# Editing a minibinder against a RING-type domain

Target, a RING-type domain-containing protein from Clytia hemisphaerica: MAGVEVGQGLECCVCLDQFVKPKLLNCMHTLCEGCIDKLIQSRTVKCPECREETKVPNGAAELSTNYIAQNIIEKVKNAAKKGPFCQDCVAESPASNHCETCVLNLCQRCTKYHQE

Starting minibinder: SRRRRRLRRELKELILEFVKLLIGDDLDEEKIDKLAEKIMEIIKKLGEPRYYRAYNTLISRYRKFVRKERRRKRQ

Computed backbone of the complex, before any changes:
């Protein structure tokens, strides 16, 4: 595991992008939910890393989320912005809240508009 | 740019095809080799180191699976 996690711990080997909805296979390798759905054959998916099969009768959405990968991705995104900024403001005001429904960091002003 | 977005989309389509062949029941080496050539051509046009690393990883997995398959058939 050492030496493989840098760079590859954040990127899906199918789409070559940072994980979107990272899901765990039975072998503990991670792919994007959408990438797994593209690889399903006969309600199973074979891991591109090791070919171990995982049953997915209802699609990749039923698989467990790799929260470790998801949390690292969130930290990297926040650090790249030099701290959390409001993602809804054109002025890029500092964020003071996080909307879990929209998955956005919001300033107090924008938070009020999102409290539907 | 539109050209780079088209190249990235094409690359992702070819990678998906490559992965499907890689995890298939029978490793069609001729088809995989031709696909690898097309993938490298696009990677050269994009010129991004991460795609070269991704390519090398895919080829390494392919070679590993080929060695395992040949060993299994000898038994």
């Amino acid at each position: 595991m050492a030496g493989v996690e840098v760079g590859q711990g954040l990127e899906c080997c199918v789409c070559l992008d940072q994980f979107v909805k990272p899901k765990l296979l039975n072998c503990m390798h991670t792919l994007c939910e959408g990438c797994i759905d593209k690889l399903i054959q006969s309600r199973t998916v074979k891991c591109p890393e090791c070919r171990e099969e995982t049953k997915v009768p209802n699609g990749a959405a039923e698989l467990s989320t790799n929260y470790i990968a998801q949390n690292i991705i969130e930290k990297v995104k926040n650090a790249a912005k030099k701290g959390p900024f409001c993602q809804d403001c054109v002025a890029e005001s500092p964020a003071s809240n996080h909307c879990e429904t929209c998955v956005l960091n919001l300033c107090q002003r924008c938070t009020k508009y999102h409290q539907e | 740019s539109r050209r780079r977005r088209r190249l990235r989309r094409e690359l992702k389509e070819l990678i998906l095809e490559f992965v499907k062949l890689l995890i298939g029941d029978d490793l069609d080496e001729e088809k995989i080799d031709k696909l690898a050539e097309k993938i490298m051509e696009i990677i050269k046009k994009l010129g991004e180191p991460r795609y070269y690393r991704a390519y090398n990883t895919l080829i390494s997995r392919y070679r590993k699976f080929v060695r395992k398959e040949r060993r299994r058939k000898r038994q």

The site lies mostly on target loops. It offers nonpolar surface at V14, L16, L39 and P48, acidic groups at D17 and E49, and basic groups at K46 and R51. The binder meets it with helix 1, the following loop and helix 3.

All structures and binding changes here are computed predictions, not measurements. Each design is compared with the working design, the best so far, which is initially the starting sequence.

## Design 1: I15V+V19T+S60R

Problem: In helix 1, I15 touches target V14 and L16, and V19 touches target L39 and P48. S60 in helix 3 has no lasting partner. What do these edits do?

Solution: They are predicted to strengthen binding, and this becomes the working design. V15 and T19 keep the same partners and R60 finds none, so the contacts leave the gain unexplained.

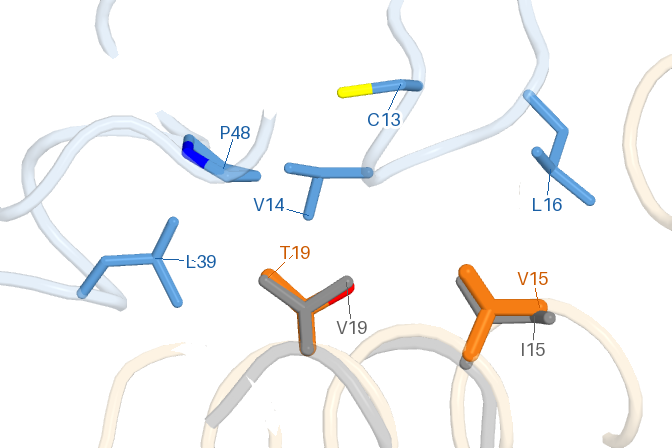
V19T and I15V (old side chains gray, new orange) beside target V14, L16, L39 and P48 (blue). Only one of the repeated predictions is pictured each time, with dashes for its possible hydrogen bonds; the description keeps to bonds found in a majority of the models.

## Design 2: L22G+R50L+F65W

Problem: Binder L22 makes a backbone hydrogen bond to target R51. In helix 3, R50 bonds to target D17 and the L16 backbone, while F65 covers target E49, C50 and R51. How do the replacements fare?

Solution: They are expected to hurt greatly. G22 keeps its bond, L50 trades both polar links for contact with target E11, and W65 shifts toward target P48. Losing arginine's bonds may contribute.

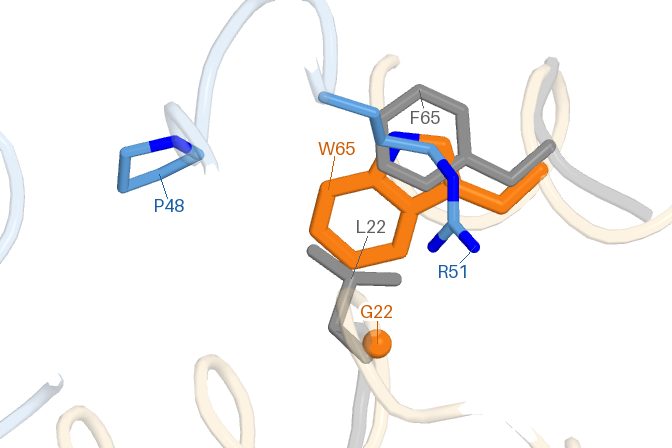
F65W and L22G near target P48 and R51, with the old binder laid onto the new pose.

## Design 3: L11I+R61N+F65G

Problem: Binder L11 touches target L16, R61 pairs with target E49, and F65 lies alongside. What follows from changing all three?

Solution: Predicted binding falls sharply. I11 keeps its contact, N61 swaps the salt bridge for a bond to the target backbone, and G65 loses hold. The missing ring and charge probably matter.

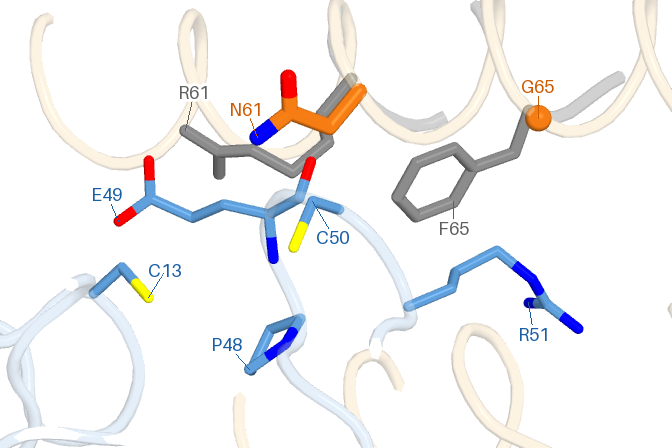
R61N and F65G beside target E49, C50 and R51.

## Design 4: G24M+A54G+F65L

Problem: The backbone of binder loop residue G24 bonds to target R51, A54 grazes target L16, and F65 spans target E49 to R51. Do these edits help?

Solution: They are predicted to weaken binding substantially. M24 and G54 preserve their contacts, but L65 reaches only target R51. Reduced coverage and a helix-loosening glycine are plausible causes.

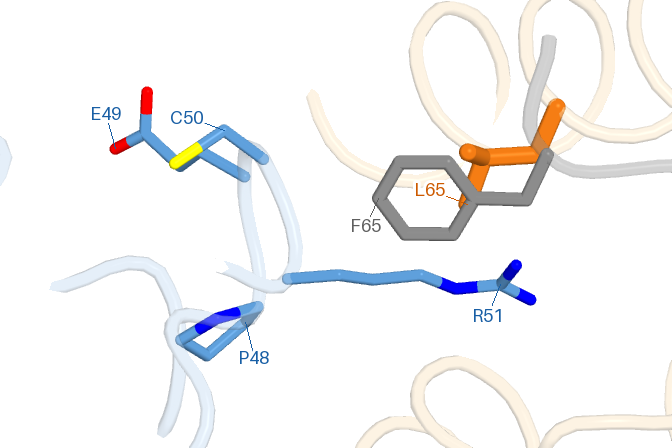
F65L beside target E49, C50 and R51.

## Design 5: V15M+I23E+R50W

Problem: Binder V15 rests on target V14 and L16, I23 on target L39, K46 and P48, and R50 pairs with target D17. What happens on replacing them?

Solution: The edits are expected to hurt badly. No reliable bound arrangement emerges, so contacts cannot show why.

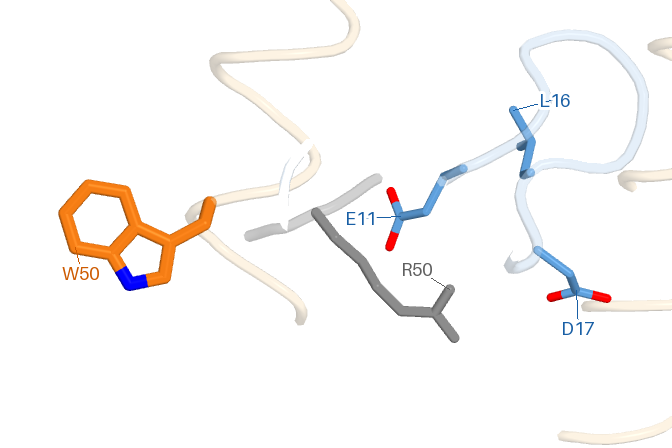
R50W laid onto the earlier pose, near target E11, L16 and D17.

## Design 6: K12R+V15T+L58F

Problem: Binder K12 pairs with target D17, V15 meets target V14 and L16, and L58 skims target C13. Which way does binding move?

Solution: It is predicted to weaken markedly. R12 keeps the bridge, T15 bonds to the target V14 backbone, and F58 meets C13. However, binder R50 loses its backbone link and F65 loses coverage, which may outweigh those additions.

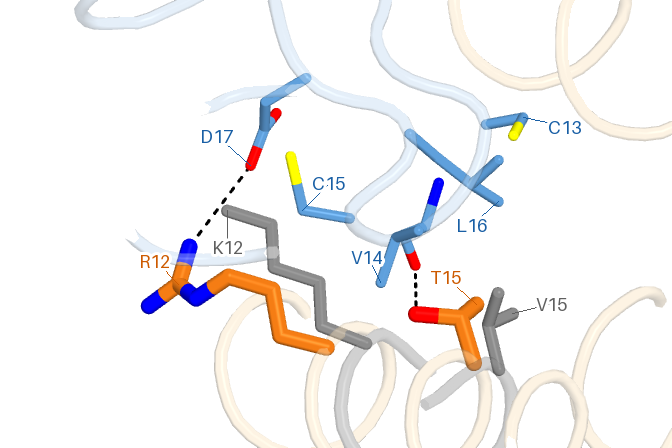
V15T and K12R beside target V14, L16 and D17.

## Design 7: L11R+L22A+L58Q

Problem: These binder leucines contact target L16, R51 and, faintly, C13, respectively. What does exchanging them do?

Solution: It is expected to hurt considerably. R11 leaves target L16 for the C15 backbone, A22 keeps its bond, and Q58 meets C13. Lost nonpolar packing, including binder I23 against target L39, may be responsible.

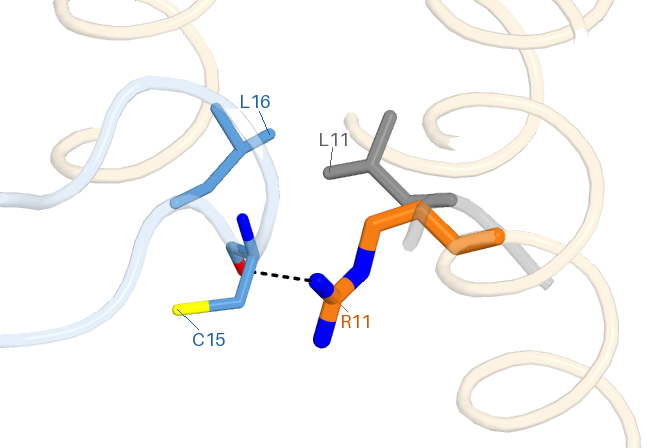
L11R beside target C15 and L16.

## Design 8: L16V+D25E+A54L

Problem: Binder L16 leans on target K38, D25 pairs with target K46, and A54 brushes target L16. What comes of resizing them?

Solution: Much weaker binding is predicted. V16 and E25 keep their partners. L54 presses on target L16 while binder V15 and R50 lose their links to it, suggesting crowding.

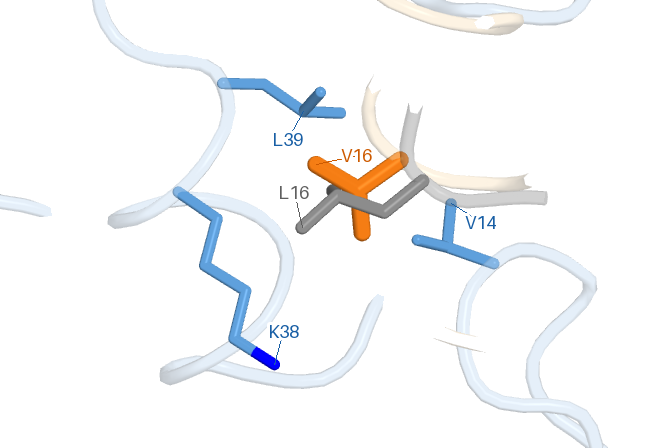
Binder L16V beside target V14, K38 and L39.

## Design 9: L16T+Y51R+L58W

Problem: Binder L16 meets target K38, Y51 lies against target L16, and L58 just reaches target C13. How does this combination fare?

Solution: It is predicted to weaken binding severely. The binder's placement is too uncertain to reveal a cause.

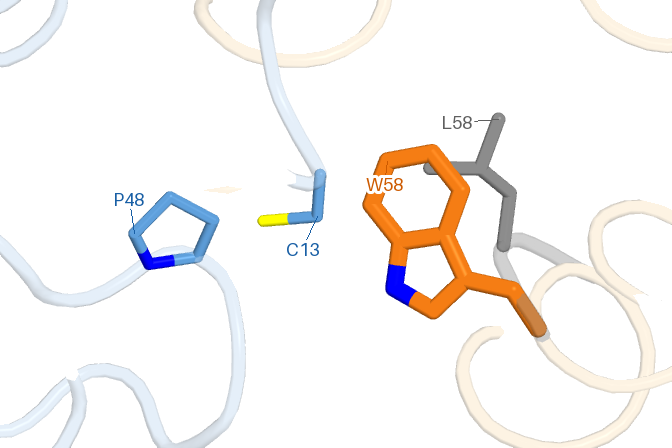
L58W laid onto the earlier pose, near target C13 and P48.

## Design 10: K12L+Y51Q+F65Y

Problem: Binder K12 bridges to target D17, Y51 touches target L16, and F65 covers target E49 to R51. Do the substitutes suit these surfaces?

Solution: Together they are expected to hurt greatly. L12 meets target C15, Q51 stays on target L16, and Y65 hydrogen-bonds to target R51 but leaves E49 and C50. The new bond probably cannot repay the lost bridge and packing.

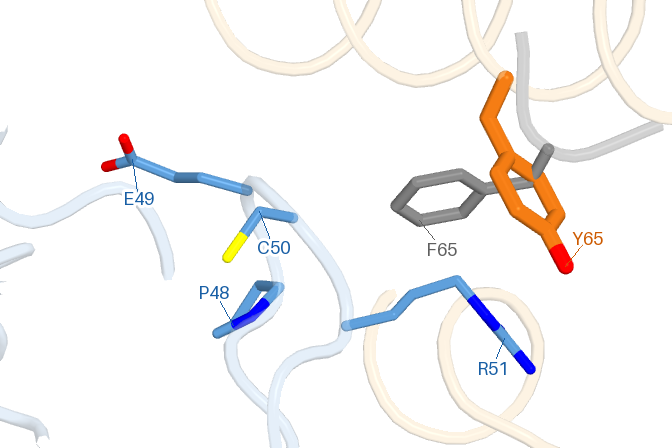
F65Y beside target E49, C50 and R51.

## Design 11: G24A+K68E+E69D

Problem: Binder G24 bonds through its backbone to target R51, while K68 and E69 in helix 3 lack stable partners. What is the effect?

Solution: The edits are expected to help, and they join the working design. E68 and D69 both form salt bridges with target R51, while A24 grazes target K46. Charge pairing plausibly outweighs the backbone bonds lost at binder positions 22 and 24.

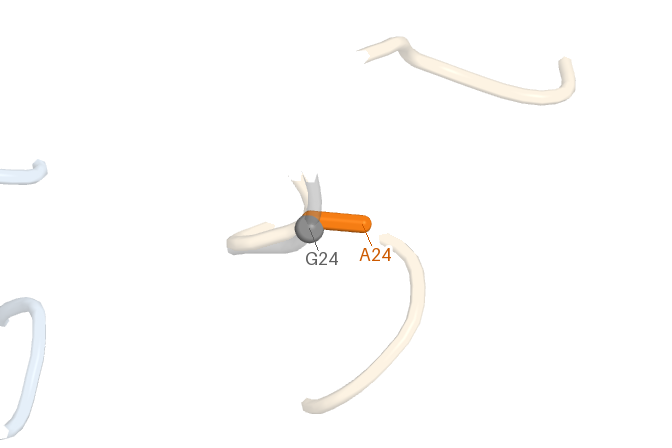
G24A, with no target residue close enough to draw.

## Design 12: R50M+R53M+A54L

Problem: Binder R50 bonds to target D17 and L16, while R53 and A54 skim target Q8 and L16. What does a more hydrophobic helix 3 do?

Solution: Predicted binding drops steeply. M53 finds target V4 and L54 meets target L16, but M50 and binder Y51 lose hold. Lost polar anchoring and crowding are both plausible.

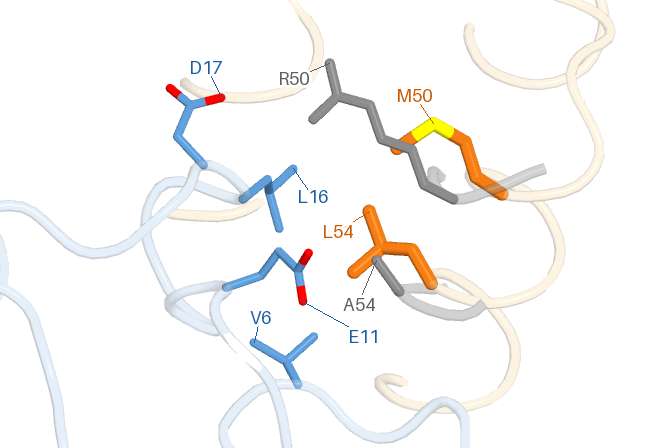
R50M and A54L near target E11, L16 and D17.

## Design 13: K12A+I23R+D25E

Problem: Binder K12 and D25 pair with target D17 and K46, and I23 rests on target L39 and K46. Do these edits improve matters?

Solution: They are predicted to weaken binding greatly. R23 adds hydrogen bonds and A12 touches target C15, but both salt bridges vanish, a likely cost.

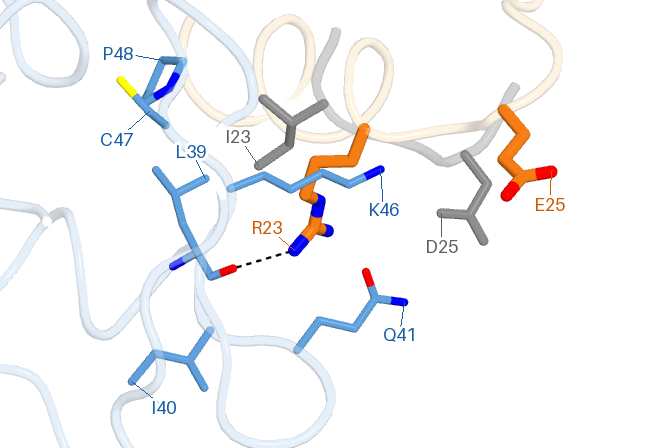
I23R and D25E near target L39, K46 and P48.

## Design 14: L11I+F65W+D69A

Problem: Binder L11 contacts target L16, F65 spans target E49 to R51, and D69 pairs with that arginine. What changes?

Solution: The set is expected to hurt substantially. W65 keeps its partners, but I11 disengages, and neither A69 nor binder E68 bridges to target R51. Those losses probably contribute.

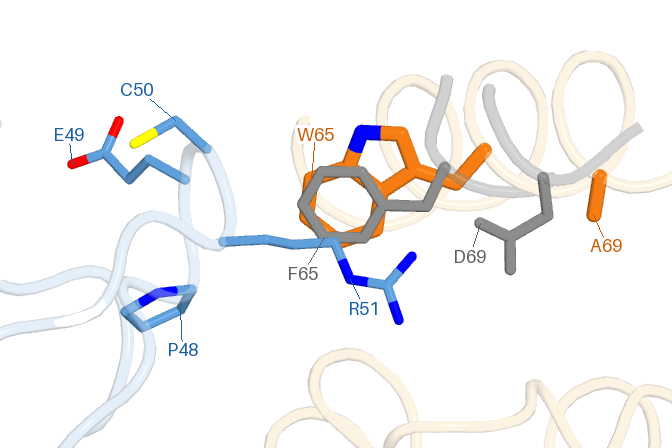
F65W and D69A beside target E49, C50 and R51.

## Design 15: T19F+R50V+R61N

Problem: Binder T19 sits on target L39 and P48, while R50 and R61 pair with target D17 and E49. How does adding a ring while removing charges fare?

Solution: It is predicted to weaken binding. F19 reaches target C13, V14 and P48, V50 disengages, and N61 hydrogen-bonds to target E49. The missing salt bridges may mask any benefit from the ring.

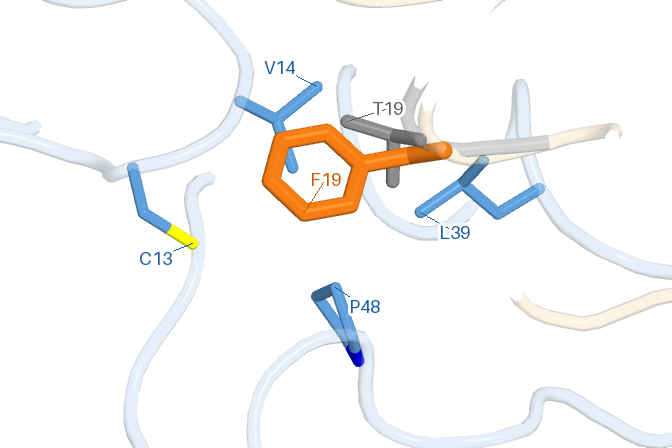
T19F beside target C13, V14, L39 and P48.

## Design 16: I23A+L27V+R61E

Problem: Binder I23 touches target L39 and K46, loop residue L27 grazes target R51, and R61 pairs with target E49. What results?

Solution: A large loss of binding is predicted, with no dependable pose. Repulsion between E61 and target E49 is one possible cause.

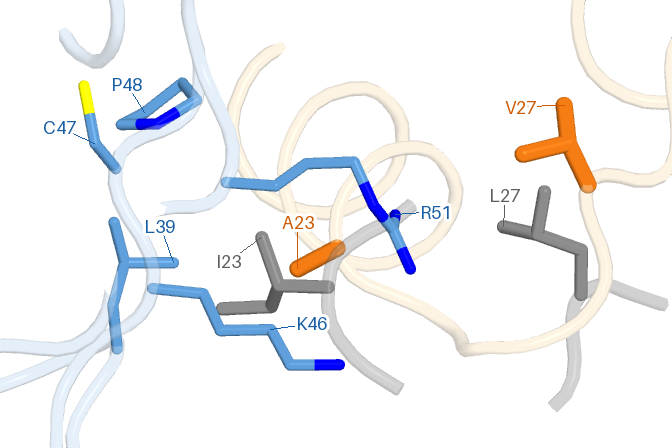
I23A and L27V near target L39, K46 and R51.

## Design 17: A24D+F65W+E68Y

Problem: Binder A24 skims target K46, F65 covers target E49 to R51, and E68 bridges to that arginine. Does relocating an acid and adding aromatic bulk help?

Solution: It is expected to hurt. D24 finds no partner, W65 leaves target E49, and Y68 only brushes target R51. The lost bridge seems to go uncompensated.

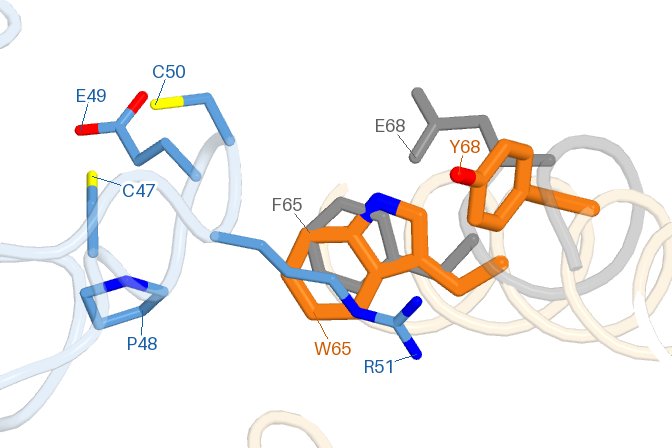
F65W and E68Y beside target E49, C50 and R51.

## Design 18: V15L+R61H+F65E

Problem: Binder V15 touches target L16, R61 pairs with target E49, and F65 lies across target E49 to R51. What do these replacements bring?

Solution: They are predicted to weaken binding sharply. L15 adds target C15, and H61 bonds to the target P48 backbone but forms no salt bridge. E65 pairs with target R51 as binder E68 and D69 let go, apparently a poor exchange.

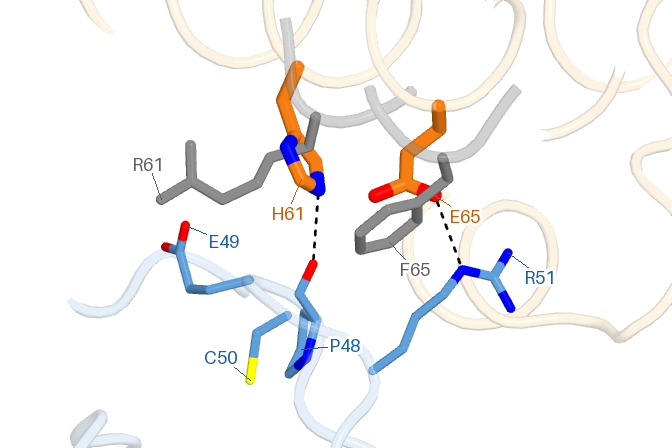
F65E and R61H beside target P48, E49 and R51.

## The resulting design

Design 11 is the best overall, carrying I15V+V19T+S60R and G24A+K68E+E69D.

Its sequence: SRRRRRLRRELKELVLEFTKLLIADDLDEEKIDKLAEKIMEIIKKLGEPRYYRAYNTLIRRYRKFVREDRRRKRQ

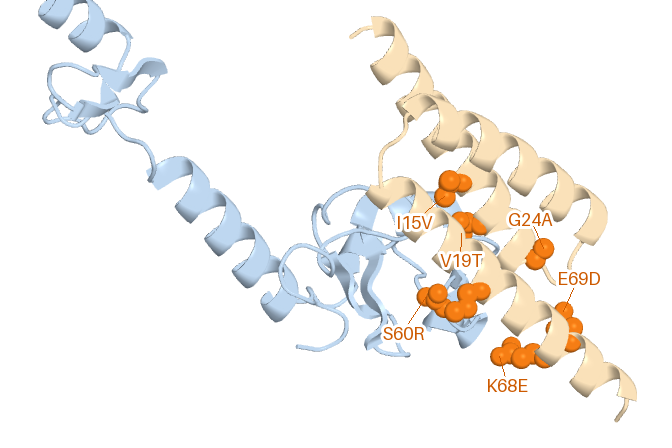
The final complex, with the target pale blue, the binder pale orange and changed side chains as orange spheres.

## What this target wants

Because the edits come in groups, each position's preference is an inference. The predictions favor a largely nonpolar face: binder L11, V15 and Y51 around target L16, binder L16 against target K38, and binder T19 and I23 over target L39. Alanine at binder position 54 appears to leave its neighbors room.

Around that face they favor complementary charges: binder K12 and R50 for target D17, D25 for target K46, R61 for target E49, and E68 and D69 for target R51. Phenylalanine at binder position 65 covers target E49 to R51, and every design replacing it is predicted to bind less well.

The predictions argue against trading these salt bridges for hydrophobic contact, adding bulk at binder position 54, or putting charge at binder packing positions 11, 23, 51 and 65.